User: The target is a pyridoxamine 5'-phosphate oxidase N-terminal domain-containing protein from Methanocorpusculaceae.

Target sequence: MALLTAELKEQIAKVGVCHLVTASKNGVPNAAPMGAIWVMDNDTIWIANNFMNKTMANIKENPKVSLLVWSRDIGNCFQMKGTAAVESGTADHKKMKELLDAKKPGLPGKELVKITVKEIFTCIPGPDAGKKL

Starting nanobody, numbered sequentially: EVQLVESGGGQVETGGSLRLSCQASGSLSSFNAMAWFRQRPGKEREFVATIRIRSDSTTYGSSVKGRFTISRDNAKSTVYLQMNSLKPEDTAVYYCYADIGSLHSWGQGTQVTVSS

Modelled complex:
């Protein structure tokens, strides 16, 4: 069964901006909004490093990440937990720059942040709050 | 899932014009942007033009600026690429692309051949 169902993918698209949560090696958290984001398949999300600072520093020393999806418009809240890998100069990085040019030309696309989603949890208040999907 | 169907490709002489069309299977109002890319023989695929749906803002690749115009018709869920003053180096497969937030879709491509 696919982790990212068609419904979840459409909700991610509708939200537009997701919040990427990272932490340093010592556990100091950081959260930043990500608008240059793509769902590539059933467990893979790409994010462009246009202007990352603390986020990139965290990923380089701690690959564990969480991506929060929430808005009033989707009527849902969930978080995706997984690991991030950074790519520069690879075929996938070049493909991401194509996607970035179509989304908004002129952005640097310095690196590709490739997230492998491992687990998804609901954040909707109620009896199932925090339940693994 | 959004499907994109290109049409309007063909053969044309240098200096000629063609208009490509790309019809989407859904309303354009939900899209962030629609774009055209092309792949010339032996080259990597390259950006040609984009139109941002909400702002109606357009941007062009340097090799086509001033000669190509991207536009849209929301009622027909269609995006156009008007190509004027065509050159042999414009010969390529032209691909329609839709940016739908974090999702995206590519068309199958349409061949444009500019003869000298």
């Amino acid at each position: 069964m696919a982790l990212l169902t068609a419904e979840l993918k459409e909700q991610i698209a509708k939200v537009g901006v997701c919040h990427l949560v990272t932490a340093s090696k010592n556990g100091v958290p950081n959260a930043a909004p990500m608008g240059a984001i793509w769902v590539m398949d059933n467990d893979t999300i790409w994010i462009a490093n246009n202007f990352m600072n603390k986020t990139m520093a965290n990923i380089k020393e701690n690959p564990k990440v969480s991506l929060l999806v929430w808005s009033r418009d989707i009527g849902n809240c969930f978080q995706m937990k997984g690991t991030a890998a950074v790519e520069s100069g690879t075929a996938d990085h070049k493909k991401m720059k194509e996607l970035l040019d179509a989304k908004k030309p002129g952005l640097p696309g310095k690196e590709l942040v490739k997230i492998t989603v491992k687990e998804i949890f609901t954040c909707i208040p109620g009896p199932d709050a925090g339940k693994k999907l | 899932e959004v499907q994109l169907v290109e049409s309007g490709g063909g053969q044309v002489e240098t200096g000629g014009s063609l208009r490509l069309s790309c019809q989407a299977s859904g309303s354009l109002s939900s899209f962030n942007a629609m774009a055209w890319f092309r792949q010339r023989p032996g080259k990597e695929r390259e950006f040609v033009a984009t139109i941002r749906i909400r702002s109606d803002s357009t941007t062009y690749g340097s090799s086509v600026k001033g000669r190509f115009t991207i536009s849209r018709d929301n009622a027909k869920s269609t995006v156009y690429l008007q190509m004027n003053s065509l050159k042999p180096e414009d010969t390529a497969v032209y691909y329609c692309y839709a940016d739908i937030g974090s999702l995206h879709s590519w068309g199958q491509g349409t061949q444009v051949t500019v003869s000298s």

Expert: All structures and outcomes here are computational predictions of the interface, not measurements.

User: The first candidate is A33→T/I100→R/H104→F. In the binder's CDR1, A33 grazes target A102. In CDR3, I100 grazes target A13 and H104 rests on target M40 and L99. What happens?

Expert: Computed binding goes up sharply, making this the working design. R100 forms a salt bridge with target E10, and F104 adds target W38 to its contacts. T33 still only grazes, and binder D99 loses its bridge to target K103. The new charge pair and more hydrophobic ring probably help, though their shares can't be separated.

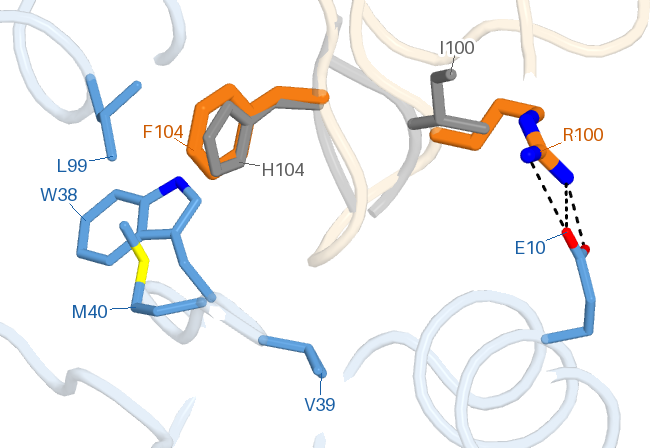
H104→F and I100→R near target E10, W38, M40 and L99, with old side chains gray, new ones orange and target residues blue. The close-ups each come from a single predicted structure, whose polar contacts are dashed; the discussion ignores those that don't recur across predictions.

User: What about T50→P/Y97→Q/L103→Q? T50 hydrogen-bonds to target A102's backbone, Y97 lies against target L99 and A102, and L103 meets target K9, E10, A13 and V39.

Expert: It ranks far lower, with no reliable docking predicted. Proline lacks threonine's hydroxyl and the glutamines make nonpolar contacts polar, so any of them could be responsible.

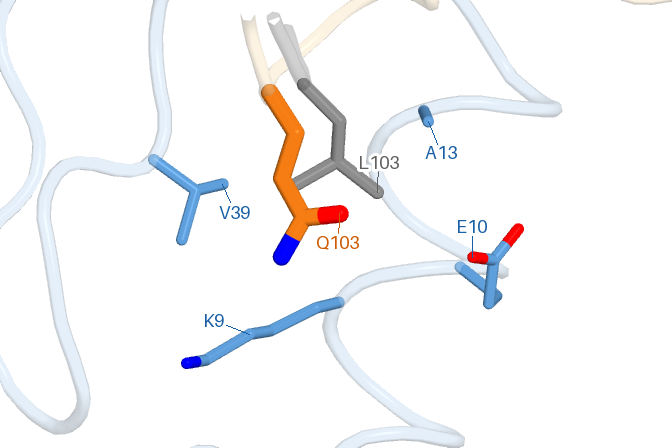
L103→Q overlaid on the earlier pose, near target K9, E10, A13 and V39.

User: And S102→R? This CDR3 serine hydrogen-bonds to target A13's backbone, touches target W38 and pairs backbone to backbone with target V39.

Expert: That is predicted to be very damaging. Arginine keeps the pairing and reaches target I12, V15, G16 and I37, but loses the A13 hydrogen bond and W38 contact. The site probably suits a small residue.

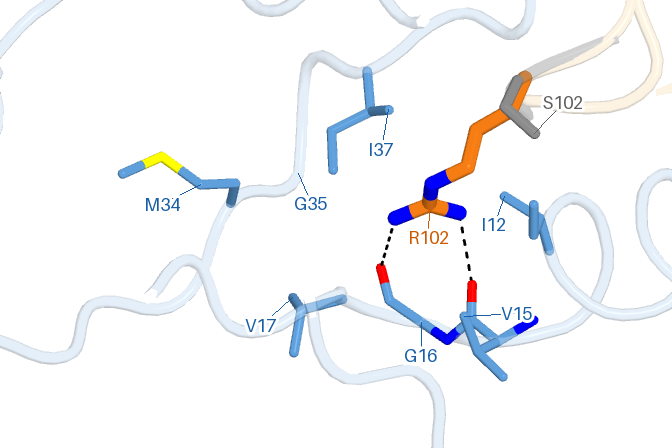
S102→R among target I12, V15, G16 and I37.

User: How does S102→L fare, replacing the same serine?

Expert: It also scores far below the working design. Leucine nestles against target I12, C18, I37, W38 and V39, but cannot make the hydroxyl's bond, and binder G101 loses its hydrogen bond to target K103. Extra bulk seems to disturb the loop.

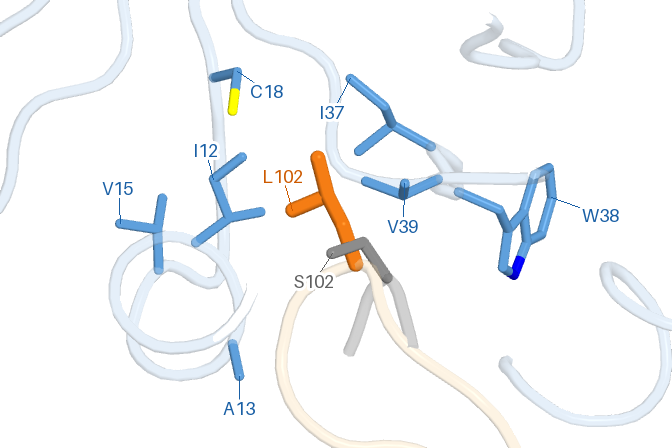
S102→L among target I12, C18, I37, W38 and V39.

User: Next is Y97→F/R100→K/S102→R, changing the ring on target L99 and A102, the bridge to target E10 and that serine.

Expert: It ranks much lower and yields no dependable complex. S102→R is harmful alone, so little can be learned about the two conservative mutations.

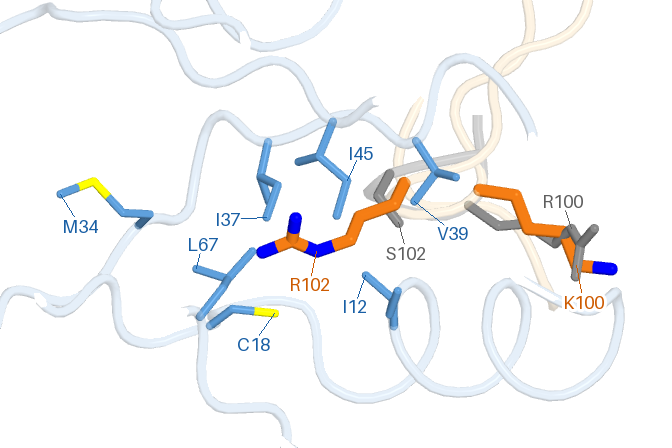
S102→R and R100→K overlaid on the earlier pose, near target I12, C18, I37 and V39.

User: What does L103→Y do? The leucine sits against target K9, E10, A13 and V39.

Expert: Computed binding drops steeply, and the nanobody's placement becomes uncertain. A large, rigid ring may fit this helix face poorly.

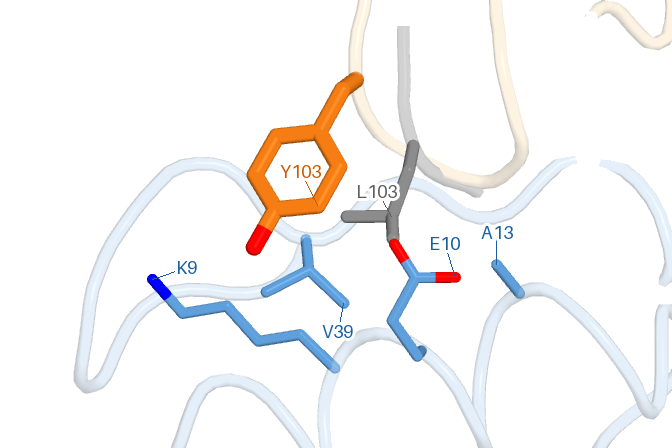
L103→Y near target K9, E10, A13 and V39.

User: Consider T59→D/R100→P/G101→N. T59, in CDR2, touches target P105, R100 bridges to target E10, and G101's backbone bonds to target K103.

Expert: The candidate ranks lower. D59 still meets P105, but P100 has no lasting contact, N101 rests on target A13 instead, and binder S102 loses both hydrogen bonds. Adding proline and removing glycine plausibly reshapes CDR3.

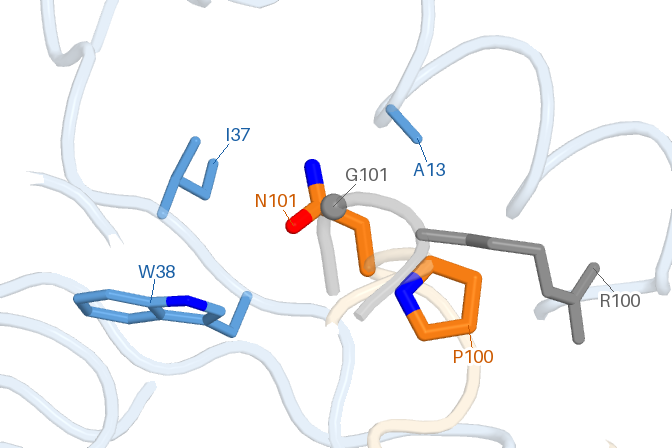
G101→N and R100→P near target A13, I37 and W38, with the old binder overlaid on the new pose.

User: And T33→A/Y97→I/D99→W? T33 brushes target A102, Y97 covers target L99 and A102, and D99 brushes target K103.

Expert: Together they are predicted to be very harmful, leaving no trustworthy pose. Losing the tyrosine ring or crowding in a tryptophan could explain it.

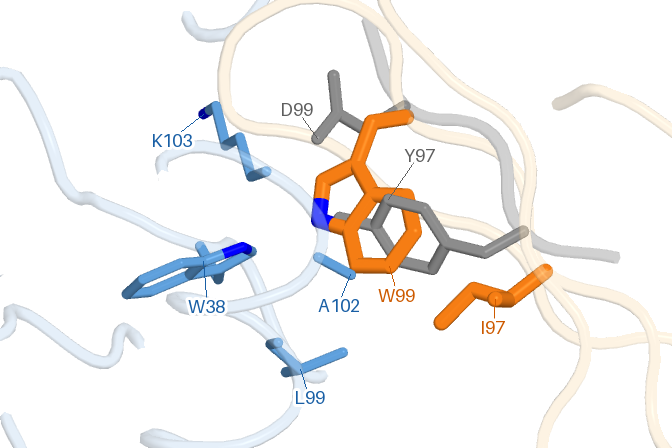
D99→W and Y97→I near target W38, L99, A102 and K103.

User: How about T50→N/T59→S/L103→W? The threonines contact target A102's backbone and P105 respectively, and the leucine lies on the K9–A13 stretch of target helix.

Expert: This scores far below the working design. N50 preserves the hydrogen bond, but S59 loses P105 and W103 only skims A13. Weaker packing at both places is a likely cause.

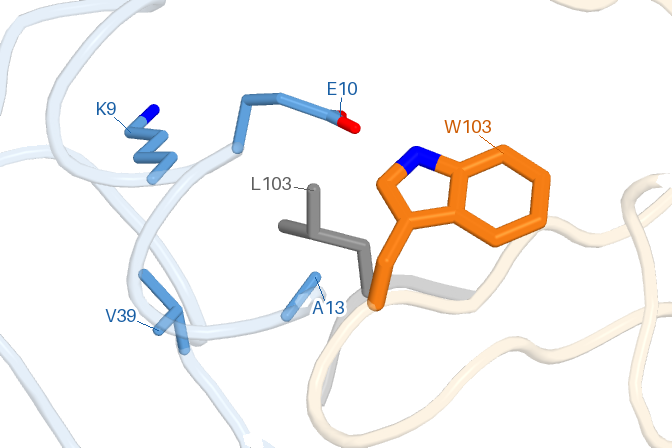
L103→W near target K9, E10, A13 and V39.

User: What about R52→Q in CDR2? The arginine hydrogen-bonds to target K103's backbone.

Expert: Computed binding goes up, and this becomes the working design. Glutamine keeps that bond, and binder E44 gains contact with target K94. Removing a positive charge near target K103 and K104 probably eases repulsion.

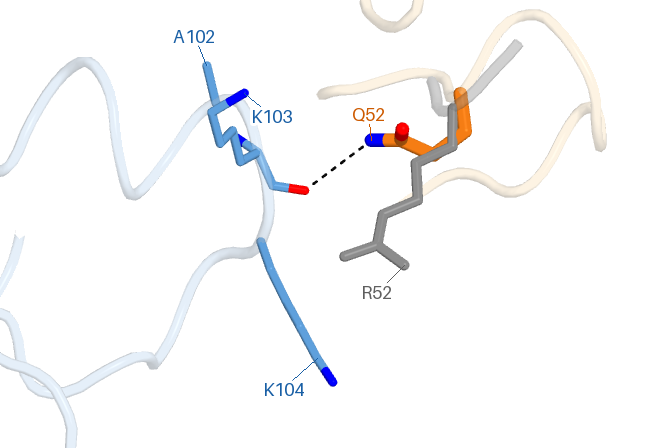
R52→Q near target A102, K103 and K104.

User: Now F31→L/N32→D/D56→S, in CDR1 and CDR2, where none of the old residues consistently touches the target?

Expert: It ranks higher and is carried forward. The new residues make no lasting contact either. Binder T50 gains packing on target A102, while binder F37 and F47 lose contact with target D101 and P105 respectively. These shifts don't explain the gain.

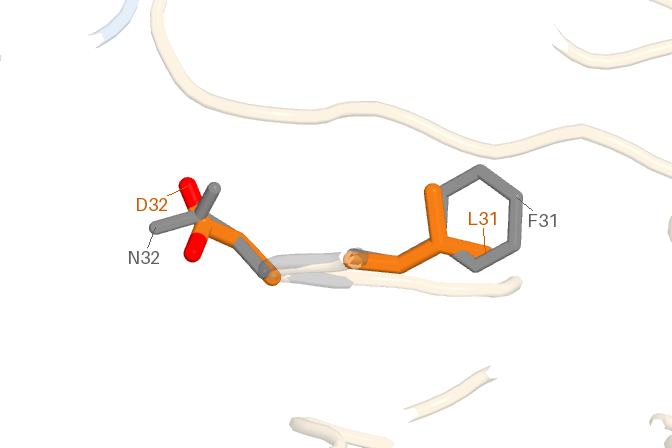
N32→D and F31→L, with no target residue close enough to draw.

User: What of Y97→F/D99→N/S102→A? Y97 covers target L99 and A102, D99 now bridges to target K103, and S102 bonds to target A13 and V39.

Expert: Computed binding goes down. F97 keeps its contacts and binder A102 retains the V39 pairing, but the salt bridge, the A13 bond and binder G101's bond to target K103 disappear. Those polar losses are the likeliest reason.

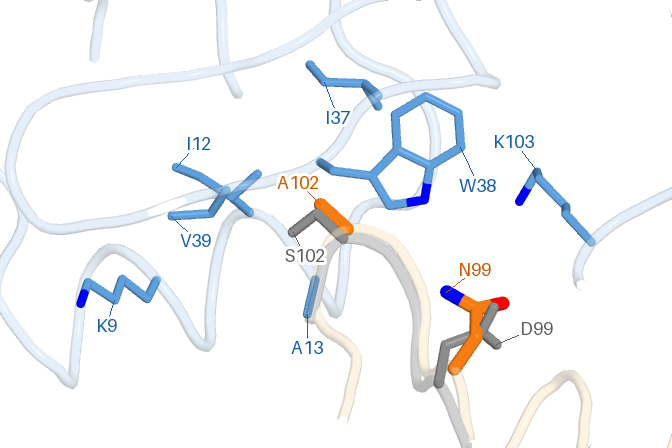
S102→A and D99→N near target A13, W38, V39 and K103.

User: And G101→T/S102→E/L103→V? These hold target K103, A13/W38/V39 and K9/A13 respectively.

Expert: They are predicted to be highly damaging. T101 touches target A13 and E102 touches target K9 and V39, without the former hydrogen bonds, while V103 loses contact. Both CDR3 salt bridges vanish too, suggesting a displaced loop.

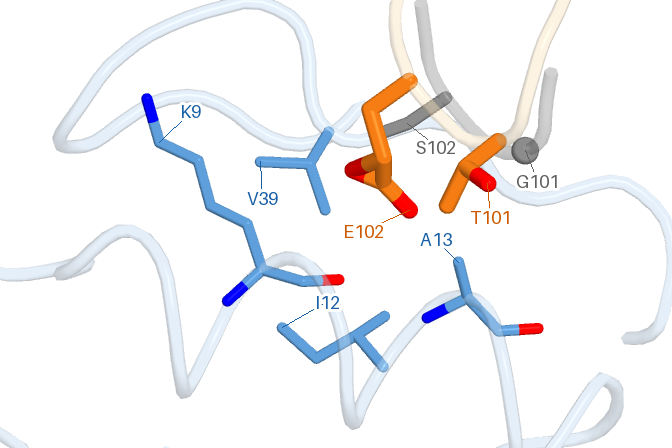
S102→E and G101→T near target K9, A13 and V39, with the old binder overlaid on the new pose.

User: How does L103→F do? Leucine now contacts target K9 and A13.

Expert: It scores below the working design, although phenylalanine keeps both contacts and adds target E10. As with tyrosine, shape may matter more than size.

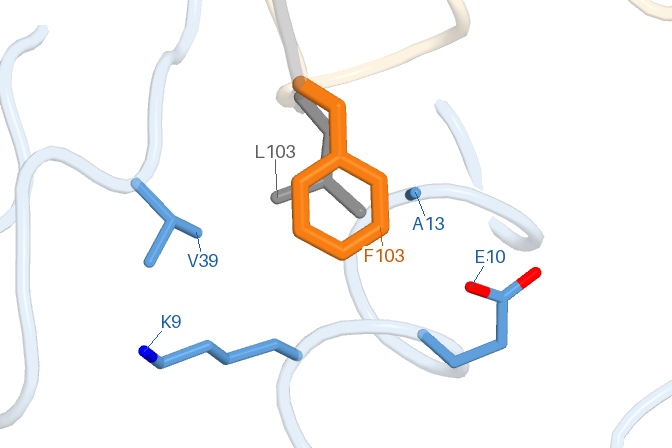
L103→F near target K9, E10 and A13.

User: What about T33→M/Y97→N/F104→L? T33 skims target A102 and K103, Y97 covers target L99 and A102, and F104 lies on target W38, M40 and L99.

Expert: The candidate ranks far lower, with no convincing bound arrangement. Removing both rings around target L99 probably weakens the hydrophobic center.

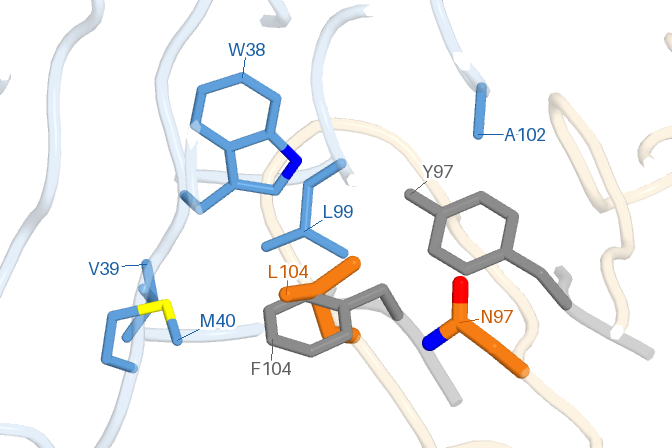
F104→L and Y97→N near target W38, M40, L99 and A102.

User: And T33→A/R100→I/F104→H, restoring the starting residues? T33 skims the target, R100 bridges to target E10, and F104 covers target W38, M40 and L99.

Expert: Computed binding falls a long way. I100 merely grazes target A13, and H104 loses W38. This mirrors the first candidate, supporting those mutations as a group.

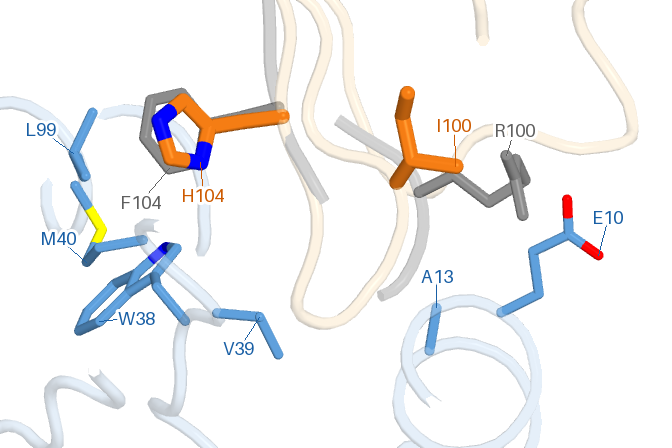
F104→H and R100→I near target E10, A13, W38, M40 and L99.

User: How about T59→I/Y97→I/F104→I, changing the contact with target P105 and both rings on target L99?

Expert: It scores far below the working design. I59 keeps P105, but I97 loses L99, I104 loses target M40, and binder S102 loses its bond to target A13. Isoleucine apparently cannot span what the rings cover.

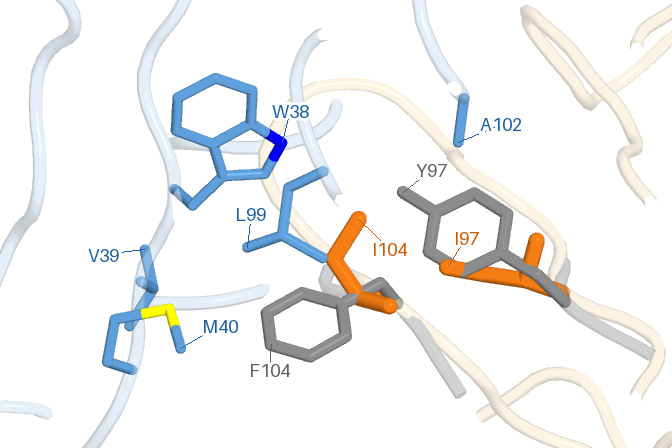
F104→I and Y97→I near target W38, M40, L99 and A102.

User: Which design is best overall, and what does this target want?

Expert: The best carries F31→L/N32→D/A33→T/R52→Q/D56→S/I100→R/H104→F and ranks far above the start, with a confidently predicted interface.

Its sequence: EVQLVESGGGQVETGGSLRLSCQASGSLSSLDTMAWFRQRPGKEREFVATIQIRSSSTTYGSSVKGRFTISRDNAKSTVYLQMNSLKPEDTAVYYCYADRGSLFSWGQGTQVTVSS

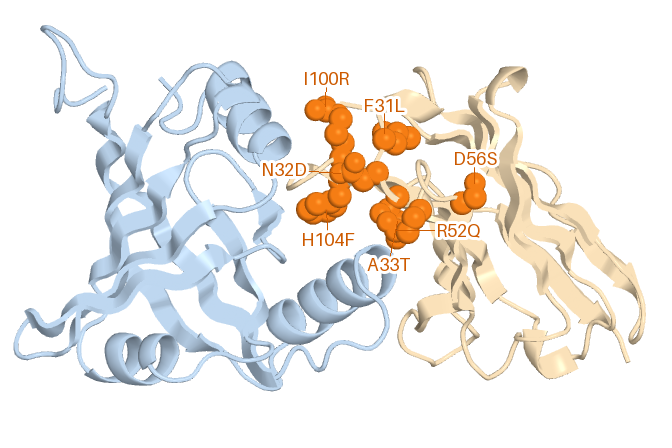
The final complex, with the target pale blue, the binder pale orange and the mutated side chains as orange spheres.

The predictions favor aromatic rings at binder 97 and 104, covering target W38, M40, L99 and A102, although these positions changed only alongside others. They favor glycine at binder 101, a small hydrogen-bonding serine at 102 and leucine at 103.

Around this center, binder R100, D99, R45 and E44 pair with the opposite charges of target E10, K103, E98 and K94. Neutral Q52 and T50 bond to the target's backbone, while binder F37, F47 and T59 add packing along target E98–P105.

The changes to avoid, by these predictions, are bulk at binder 102, rings at 103, positive charge at 52, and combinations that remove the central aromatics or disrupt CDR3's hydrogen bonds.